# Fitting an antibody Fv to a Streptomyces acyl carrier protein

A surface that mixes exposed hydrophobic side chains with many carboxylates poses an awkward problem: a binder has to cover the greasy parts without stripping water from charges it cannot compensate. The target here, an acyl carrier protein from an unclassified Streptomyces, presented that mixture to an antibody Fv.

Target sequence: MDPIFSTVVTCLHKVLAREVPIEPETSIISDLGLDSLQMIELLLTVEDALQVELDFENMDMDCLESVDAFCRFVSTKG

Starting Fv: VH: EVQLVQSGAEVKKPGESLKISCKGSGYDFESDLLGWVRQMPGKGLEWMGIIFHDRSPKRYSPSFQGQVTISADKSISTAYLQWSSLKASDTAMYYCARLPREDEDKEFWGQGTLVTVSS VL: DIQMTQSPSSLSASVGDRVTITCRASQSLIFFYNWYQQKPGKAPKLLIYAGMLLVSGVPSRFSGSGSGTDFTLTISSLQPEDFATYYCQQGHSKKFTFGQGTKVEVK

Here is the predicted structure of the unmutated complex.
Amino acid sequence: MDPIFSTVVTCLHKVLAREVPIEPETSIISDLGLDSLQMIELLLTVEDALQVELDFENMDMDCLESVDAFCRFVSTKG
Amino acid sequence: EVQLVQSGAEVKKPGESLKISCKGSGYDFESDLLGWVRQMPGKGLEWMGIIFHDRSPKRYSPSFQGQVTISADKSISTAYLQWSSLKASDTAMYYCARLPREDEDKEFWGQGTLVTVSS
Amino acid sequence: DIQMTQSPSSLSASVGDRVTITCRASQSLIFFYNWYQQKPGKAPKLLIYAGMLLVSGVPSRFSGSGSGTDFTLTISSLQPEDFATYYCQQGHSKKFTFGQGTKVEVK
């Protein structure tokens, strides 16, 4: 089990305020429907959970096409 | 009806402490992003920091990191902005604001708290 | 840090004029853009949300457009109540940076 993946899933559940099934291929934008504020909250929540500083300024929107892509962003930019 | 009501104007001396408040009503205070904005006399708007009320993620603008403390008490739907030692340069209008979500088209600002710091 | 540059810093206009205010971000990856109106002694008021969405109750003469780094607020026919200062705002980094403001004054 990838500890970054399990952490991101936990953070997504907090931001959504409900526990929904999340798979590596789940799209953060289209499947989960996070708006701009929820995306900011997710990024900050992940930073706190992992104690890292994420590179928001260089974040590519492609990293939001799946949870797996987002986890790769977190692992390479944190 | 959604409202953000701020504490009243303050006249202080340099070195004194101050805590101003922003009380929310008419919405789910715990699920929203709240922020503090400074406006110096005759100047534009400066975002000071943000807080998510239900959990502890909070962030400060670099200019304000270490200069103020942002906090909240969700049991009374109130956010706070606090200085341990005021400077004359802290003289300004301070607003709290709730940032709207994309599925809501309303944003709410407090009426402002004027803080005057002078000898 | 992402910088927001508004232009012009001020303008003079008459009732009925078409007014255009632009805002440029230093980088393109922006989660949202907002436009605010502020009158003296009052809190700012949101006009345009998420770059182009008009807030309920705001007159349709206000519109937002643009993408990437360049965003525009347009007032199609200026009314007496529109003389105010206008600010753009972005939310991208951990900051919610405002432009420096554009004052719209009566000619």
């Amino acid at each position: 089990m990838d500890p970054i993946f399990s952490t991101v899933v936990t953070c997504l559940h907090k931001v959504l305020a409900r526990e929904v099934p999340i798979e590596p291929e789940t799209s953060i934008i289209s499947d989960l429907g996070l708006d701009s504020l929820q995306m900011i909250e997710l990024l900050l929540t992940v930073e706190d959970a992992l104690q890292v500083e994420l590179d928001f300024e260089n974040m590519d929107m492609d990293c939001l096409e799946s949870v797996d892509a987002f986890c790769r962003f977190v692992s390479t930019k944190g | 009806e959604v409202q953000l009501v701020q504490s009243g104007a303050e006249v202080k001396k340099p070195g004194e402490s101050l805590k101003i408040s922003c009380k929310g009503s008419g919405y789910d205070f715990e699920s929203d992003l709240l922020g503090w904005v400074r406006q110096m006399p005759g100047k534009g708007l400066e975002w000071m920091g943000i807080i998510f009320h239900d959990r502890s993620p909070k962030r400060y603008s670099p200019s304000f990191q270490g200069q103020v403390t942002i906090s909240a008490d969700k049991s009374i739907s109130t956010a706070y902005l606090q200085w341990s030692s005021l400077k004359a340069s802290d003289t300004a209008m301070y607003y709290c604001a709730r940032l709207p979500r994309e599925d809501e088209d309303k944003e709410f600002w407090g009426q402002g708290t004027l803080v005057t710091v002078s000898s | 840090d992402i910088q927001m540059t508004q232009s012009p810093s001020s303008l003079s206009a008459s009732v009925g004029d078409r007014v255009t205010i632009t805002c440029r971000a230093s980088q393109s990856l922006i989660f949202f853009y907002n436009w605010y109106q502020q009158k003296p002694g009052k809190a700012p008021k949101l006009l345009i949300y998420a770059g182009m969405l008009l807030v309920s109750g705001v007159p349709s003469r206000f519109s937002g457009s643009g993408s990437g780094t360049d965003f525009t607020l347009t007032i199609s026919s200026l009314q007496p109540e529109d003389f105010a200062t206008y600010y753009c705002q972005q939310g991208h980094s951990k900051k919610f940076t405002f432009g420096q403001g554009t004052k719209v004054e009566v000619k």

Every structure and effect described here came from computational prediction, not measurement. Numbering is sequential along each chain and follows no antibody scheme. Binder residues are marked VH or VL, and residues without a chain label belong to the target. Each trial was made on, and compared with, the best design so far, called the template.

## Trial 1: VH Phe52Leu/Pro57Ile and VL Gly91Leu/His92Leu

With these four changes, the prediction was that the Fv might well bind more avidly. The starting design could not be placed reliably on the target, whereas this one could. VH Ile57 in CDR-H2 rested against Asp48, and VL Leu91 in CDR-L3 grazed Ile40. Neither VH Leu52 nor VL Leu92 made a lasting contact.

Replacing a proline and a glycine alters backbone preferences as well as adding hydrophobic surface, so loop shape may have contributed, though no single change could be credited. The variant became the template.

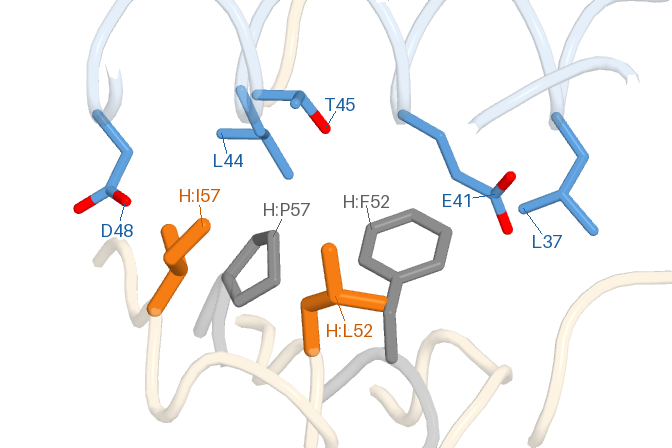
VH Pro57Ile and VH Phe52Leu, with old side chains in gray, new ones in orange, and target Leu37, Glu41, Leu44, Thr45 and Asp48 in blue. Only one of the repeated predictions is pictured each time, with dashes for its possible hydrogen bonds; the text follows the consensus of the predictions, so the two can differ.

## Trial 2: VH Leu33Ile

In the VH Leu33Ile variant, the predicted hold on the target was about the same. Leucine at this CDR-H1 position had lain against Leu37, Ile40 and Glu41, while isoleucine, which branches closer to the backbone, kept only Glu41. The lost hydrophobic contacts were apparently dispensable here. The template stayed as it was.

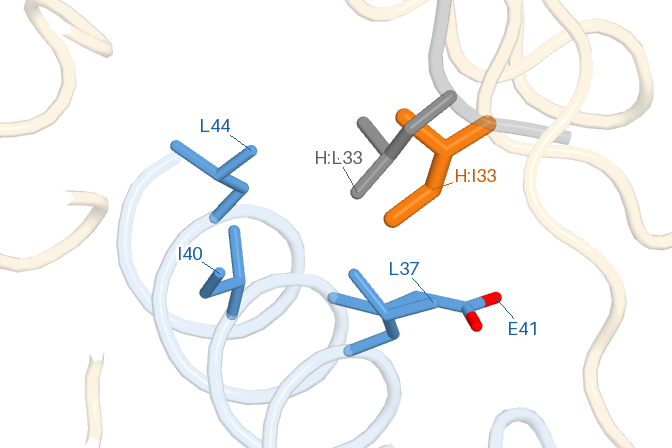
VH Leu33Ile beside target Leu37, Ile40, Glu41 and Leu44.

## Trial 3: VH Ile50Leu and VL Leu91Val/Ser93Arg

The computed effect of these three changes was a looser hold. In the template, VH Ile50 had brushed Leu44, VL Leu91 had brushed Ile40, and VL Ser93 had sat against Glu57. The variant no longer docked convincingly.

An arginine near Glu57 looks attractive on charge alone, but it needs far more room than serine, and valine has less reach than leucine. Without a dependable structure, these remained guesses at the cause. None of the changes was kept.

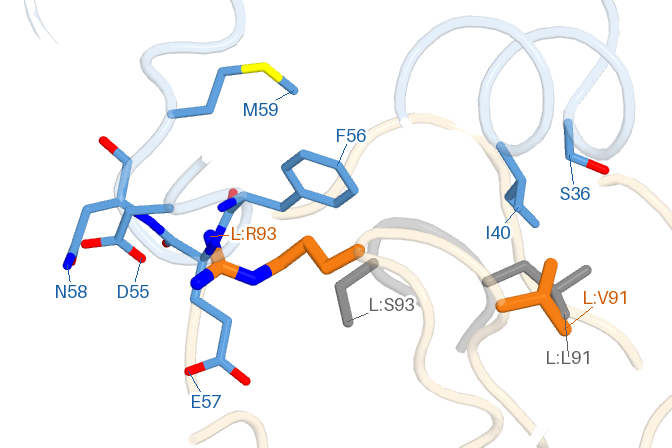
VL Ser93Arg/Leu91Val, with the variant laid onto the earlier design's pose near target Ser36, Ile40, Phe56 and Glu57.

## Trial 4: VH Arg55Gly/Ile57Thr/Pro100Ile and VL Phe96Tyr

This set was flagged in the prediction as a possible affinity loss. Beforehand, VH Ile57 had met Asp48 and VL Phe96 had met Ile40, with glancing contacts from VH Arg55 to Lys14 and Thr45 and from VH Pro100 to Leu37. Afterward, no reliable binding position emerged.

Adding a glycine and removing a proline could have loosened CDR-H2 and CDR-H3, and the other changes put hydroxyls on previously nonpolar contact residues. The effects could not be separated, and the template was retained.

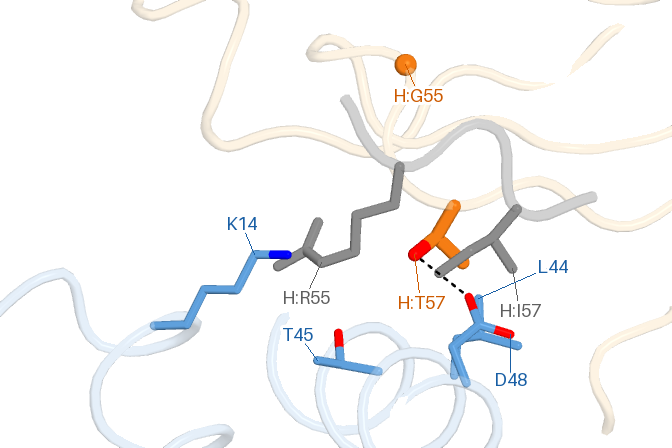
VH Ile57Thr/Arg55Gly with target Lys14, Leu44, Thr45 and Asp48.

## Trial 5: VL Ser93Tyr

Checked in silico, VL Ser93Tyr looked like a wash. Where serine had touched Glu57, tyrosine reached Leu43, Glu47 and Phe56 and hydrogen-bonded to Glu47 and the Leu54 backbone.

Elsewhere, VL Gln27 lost its hydrogen bond to the Glu57 backbone, VH Asp103 came near the like-charged Asp35, and Met39 passed from VL Phe32 to VL Phe31. Those rearrangements plausibly cancelled the local gains. The template kept its serine.

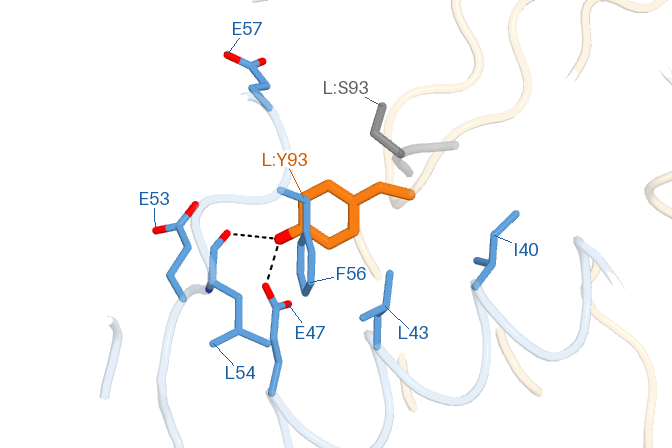
VL Ser93Tyr among target Leu43, Glu47, Leu54, Phe56 and Glu57.

## Trial 6: VL Ala50Ser

With VL Ala50Ser, modelling suggested that the Fv might well bind more avidly. Alanine at this CDR-L2 position had made no consistent contact, whereas serine hydrogen-bonded to both the side chain and the backbone of Ser36. A hydroxyl adds little bulk and can both donate and accept, which probably suited this small polar spot.

Packing shifted too. VH Ile50 settled against Leu44, VL Ile30 against Asp60 and VL Phe31 against Met39, while VH Leu33 left Leu37 and Ile40, and VH Arg101 left Leu37. The serine was carried into the template.

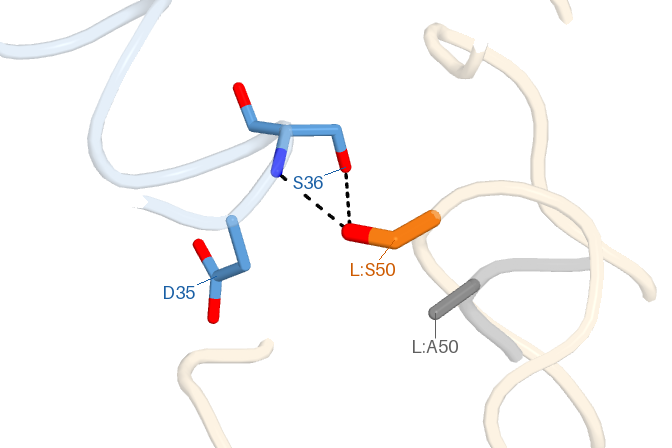
VL Ala50Ser next to target Asp35 and Ser36.

## Trial 7: VH Asp54Glu and VL Gln27Val/Ile30Thr/Phe31Ser

In this variant, the modelled hold was weaker. VL Phe31 had spread across Ile29, Asp35, Ser36, Met39 and Leu64, and serine held on to none of them. VL Ile30 had covered Asp60 and Met61, but threonine only skimmed Met61. VL Val27 lacked the glutamine's hydrogen bond to the Glu57 backbone, and nearby VL Phe32 traded Ile40 and Met59 for Met61.

VH position 54 had no stable contact before or after, so the stripping of CDR-L1 was the likelier cause. All four changes were dropped.

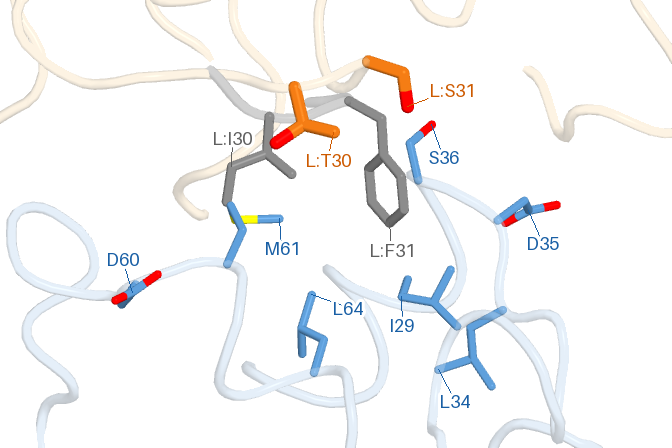
VL Phe31Ser/Ile30Thr with target Ile29, Asp35, Ser36, Asp60, Met61 and Leu64.

## Trial 8: VH Glu104Pro and VL Ile30Leu/Phe96Trp

The predicted effect of these three changes was a much tighter hold. VL Leu30 kept the isoleucine's contacts with Asp60 and Met61 and added Met59. VL Trp96 lay against Leu37, where phenylalanine had met Ile40. VH Pro104 lightly touched Asp35, replacing a glutamate with no regular partner. VL Leu91 also gained Leu37, and the VH Arg101 backbone gained a hydrogen bond to Gln38, although VH Ile50, VL Phe31 and VL Tyr49 each gave up some packing.

Better coverage of Leu37 and Met59, a stiffer CDR-H3 and less negative charge facing an acidic target were all plausible contributors. The three changes entered the template together.

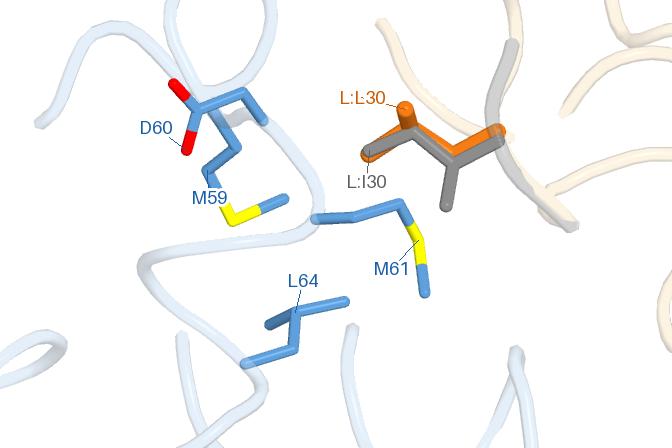
VL Ile30Leu beside target Met59, Asp60, Met61 and Leu64.

## Trial 9: VH Arg55Glu/Arg101Thr and VL Lys94Arg

The computed flag on this set was a possible large affinity loss. VH Arg55 and VH Arg101 had each formed a salt bridge with Glu41. VH Glu55 made no persistent contact, and VH Thr101 offered Glu41 packing and a hydrogen bond but no countercharge.

VL Arg94 preserved the lysine's salt bridge to Glu47 and hydrogen bond to the Leu54 backbone, and added a salt bridge to Glu53 while leaving Phe56. That new pairing apparently could not make up for the losses around Glu41. The template was unchanged.

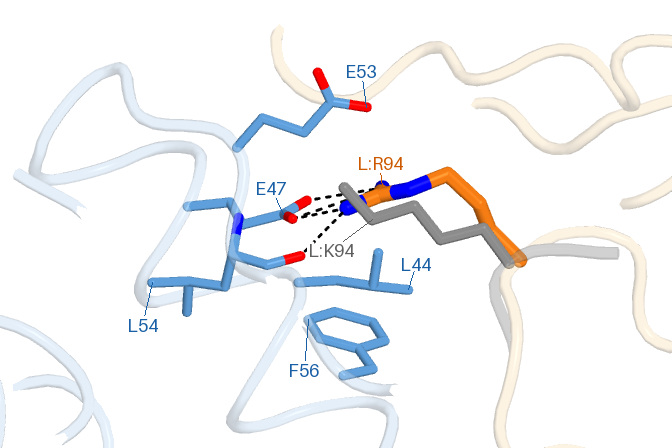
VL Lys94Arg with target Leu44, Glu47, Glu53, Leu54 and Phe56.

## Trial 10: VH Glu30Thr/Arg101Thr and VL Lys94Arg

In silico, this combination looked like a major downgrade. VH position 30 had no steady contact with either side chain. VL Arg94 kept the lysine's partners and again added Glu53. VH Thr101 retained the backbone hydrogen bond to Gln38 and hydrogen-bonded to Glu41, but the salt bridge was gone, and VL Leu91 and VL Trp96 came off Leu37.

Since VH Arg55 was intact this time, suspicion fell on the two changes shared with the previous trial. Nothing was carried forward.

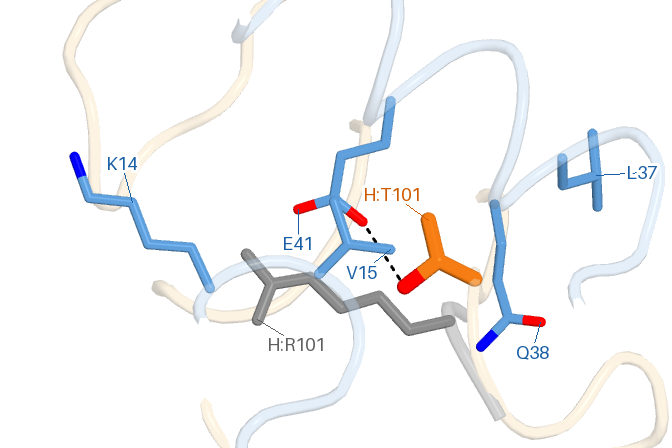
VH Arg101Thr near target Leu37, Gln38 and Glu41.

## Trial 11: VH Arg55Lys/Arg59Lys and VL Tyr49Met/Leu92Trp

With these changes, the prediction was that the Fv might well bind far less avidly. VH Lys59 reproduced the arginine's packing against Leu44 and salt bridge to Glu47, but VH Lys55 lost the bridge to Glu41. Lysine is shorter and lacks the broad guanidinium group, so charge alone may not have sufficed there. In the framework, VL Met49 lost the tyrosine's faint contact with Asp35.

VL Leu92 had rested on Phe56 and Glu57. Tryptophan instead hydrogen-bonded to the Phe56 backbone and reached Met59, Met61 and Leu64, perhaps crowding VL Leu30, which lost Met59 and Asp60. The template stood.

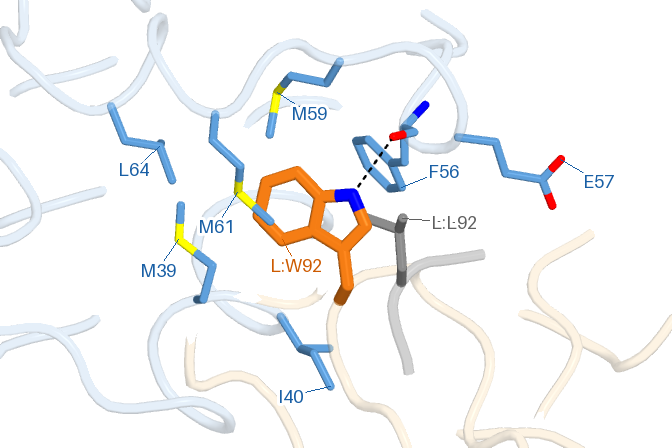
VL Leu92Trp among target Phe56, Glu57, Met59, Met61 and Leu64.

## Trial 12: VH Arg101Val and VL Leu92Phe/Ser93Pro

In this variant, the computed hold was much weaker. VH Val101 touched Leu37 but lost the arginine's links to Gln38 and Glu41. VL Phe92 kept Glu57 but not Phe56, and VL Pro93 met Leu43 and Phe56 in place of Glu57.

The whole Fv also shifted on the target. VL Lys95 gained a salt bridge to Glu57, while VL Phe31 left Asp35 and Ser36, and VH Arg59 left Leu44. Either the missing arginine or a reshaped CDR-L3 could have driven this, and the changes were discarded.

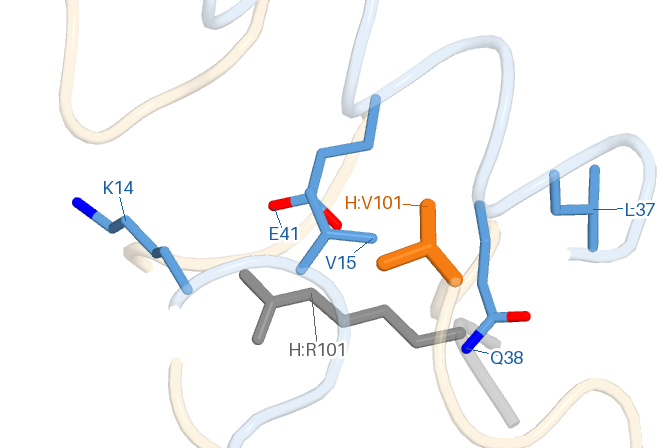
VH Arg101Val with target Lys14, Val15, Leu37, Gln38 and Glu41.

## Trial 13: VH Leu99Ile and VL Phe32Leu/Ser93Thr

The modelled effect of these three changes was a much looser hold. VL Phe32 had spanned Ser36, Met39, Ile40 and Met59, whereas leucine reached only Ser36 and Met39. Its neighbours suffered too: VL Leu30 lost Met59 and Asp60, and VL Phe31 lost Leu64.

VH Ile99 sat more firmly on Leu37 than leucine had, and VL Thr93 still met Glu57. The contacts therefore pointed toward the missing aromatic ring, though that change was never isolated. The template was kept.

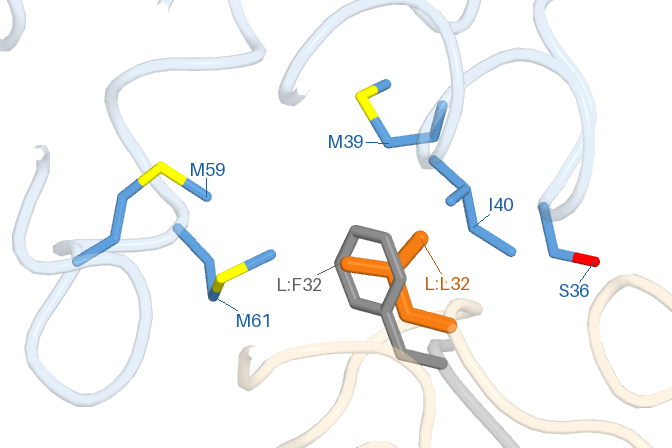
VL Phe32Leu beside target Ser36, Met39, Ile40, Met59 and Met61.

## Trial 14: VH Ile50Thr/Arg59Ile/Arg101Phe and VL Leu30Ile

The prediction flagged this set as a possible large loss of affinity. VH Phe101 spread over Leu37, Ile40, Glu41 and Leu44, at the cost of the arginine's polar bonds. VH Ile59 lost both Leu44 and the Glu47 salt bridge, VH Thr50 lost a light touch on Leu44, and VL Ile30 exchanged Met59 for Leu64.

Extra nonpolar contact seemed a poor trade for charge pairing, especially with a ring covering a carboxylate. These changes were not adopted.

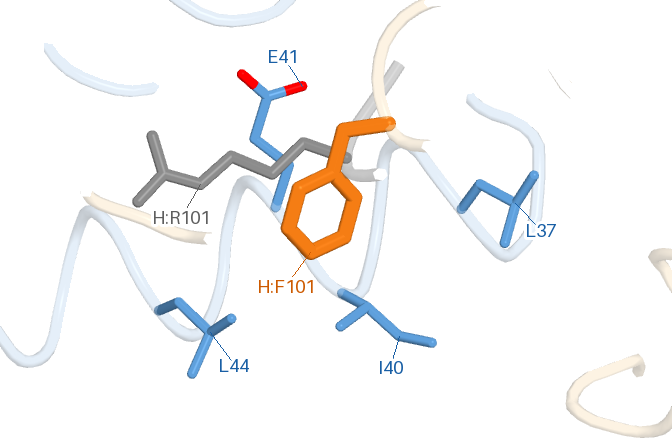
VH Arg101Phe, with the old binder laid onto the new pose near target Leu37, Ile40, Glu41 and Leu44.

## Trial 15: VH Arg101Thr

Checked alone in silico, VH Arg101Thr looked like a major downgrade. Threonine touched and hydrogen-bonded to Glu41, but the salt bridge and the backbone hydrogen bond to Gln38 disappeared. VL Leu91 and VL Trp96 again left Leu37, while VL Phe31 regained Met39 and VL Tyr49 regained Asp35.

This change was thus sufficient for a large predicted loss and could account for trials 9 and 10, leaving the effect of VL Lys94Arg unresolved. The arginine probably both paired with Glu41 and helped seat the surrounding packing. It stayed in the template.

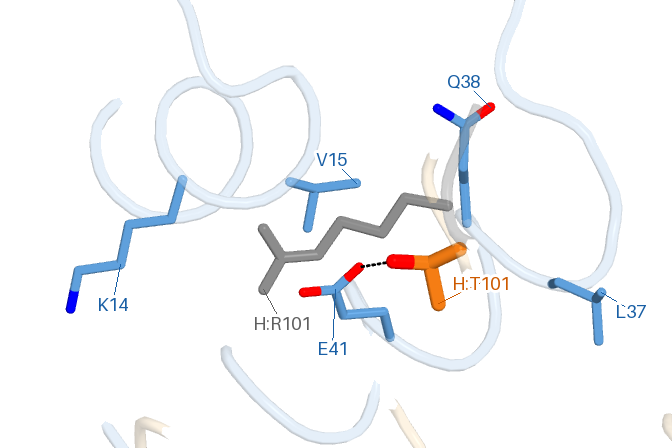
VH Arg101Thr with target Lys14, Val15, Leu37, Gln38 and Glu41.

## The resulting design

The best design overall was the template from trial 8, carrying VH Phe52Leu/Pro57Ile/Glu104Pro and VL Ile30Leu/Ala50Ser/Gly91Leu/His92Leu/Phe96Trp. It was predicted to be far better than the start, with a confidently modelled interface.

Final Fv: VH: EVQLVQSGAEVKKPGESLKISCKGSGYDFESDLLGWVRQMPGKGLEWMGIILHDRSIKRYSPSFQGQVTISADKSISTAYLQWSSLKASDTAMYYCARLPREDPDKEFWGQGTLVTVSS VL: DIQMTQSPSSLSASVGDRVTITCRASQSLLFFYNWYQQKPGKAPKLLIYSGMLLVSGVPSRFSGSGSGTDFTLTISSLQPEDFATYYCQQLLSKKWTFGQGTKVEVK

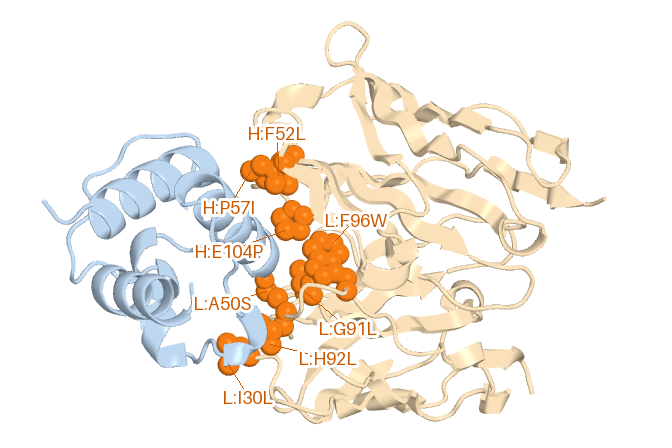
The whole final complex, with the target in pale blue, the binder in pale orange, and side chains that differ from the start as orange spheres.

## What this target wants from a binder

The predictions favored long, positively charged side chains facing the target's helical glutamates: VH Arg101 and VH Arg55 at Glu41, and VH Arg59 and VL Lys94 at Glu47. The evidence was clearest for VH Arg101, the only one of these changed alone.

Beside those charges, they favored well-fitted hydrophobic coverage. VL Leu30, VL Phe31 and VL Phe32 covered the region around Met39, Met59, Met61 and Leu64, while VL Leu91 and VL Trp96 met Leu37 and VL Leu92 met Phe56. Support for these came from grouped changes, whereas the small hydroxyl of VL Ser50, bonded to Ser36, helped on its own.

The predictions argued against neutral replacements for VH Arg101, against shrinking the CDR-L1 aromatics and, less firmly, against assuming that lysine could stand in for VH Arg55. They also gave little reason to add bulk for its own sake, since larger rings at VL positions 92 and 93 came with contacts lost elsewhere and appeared in no improved variant.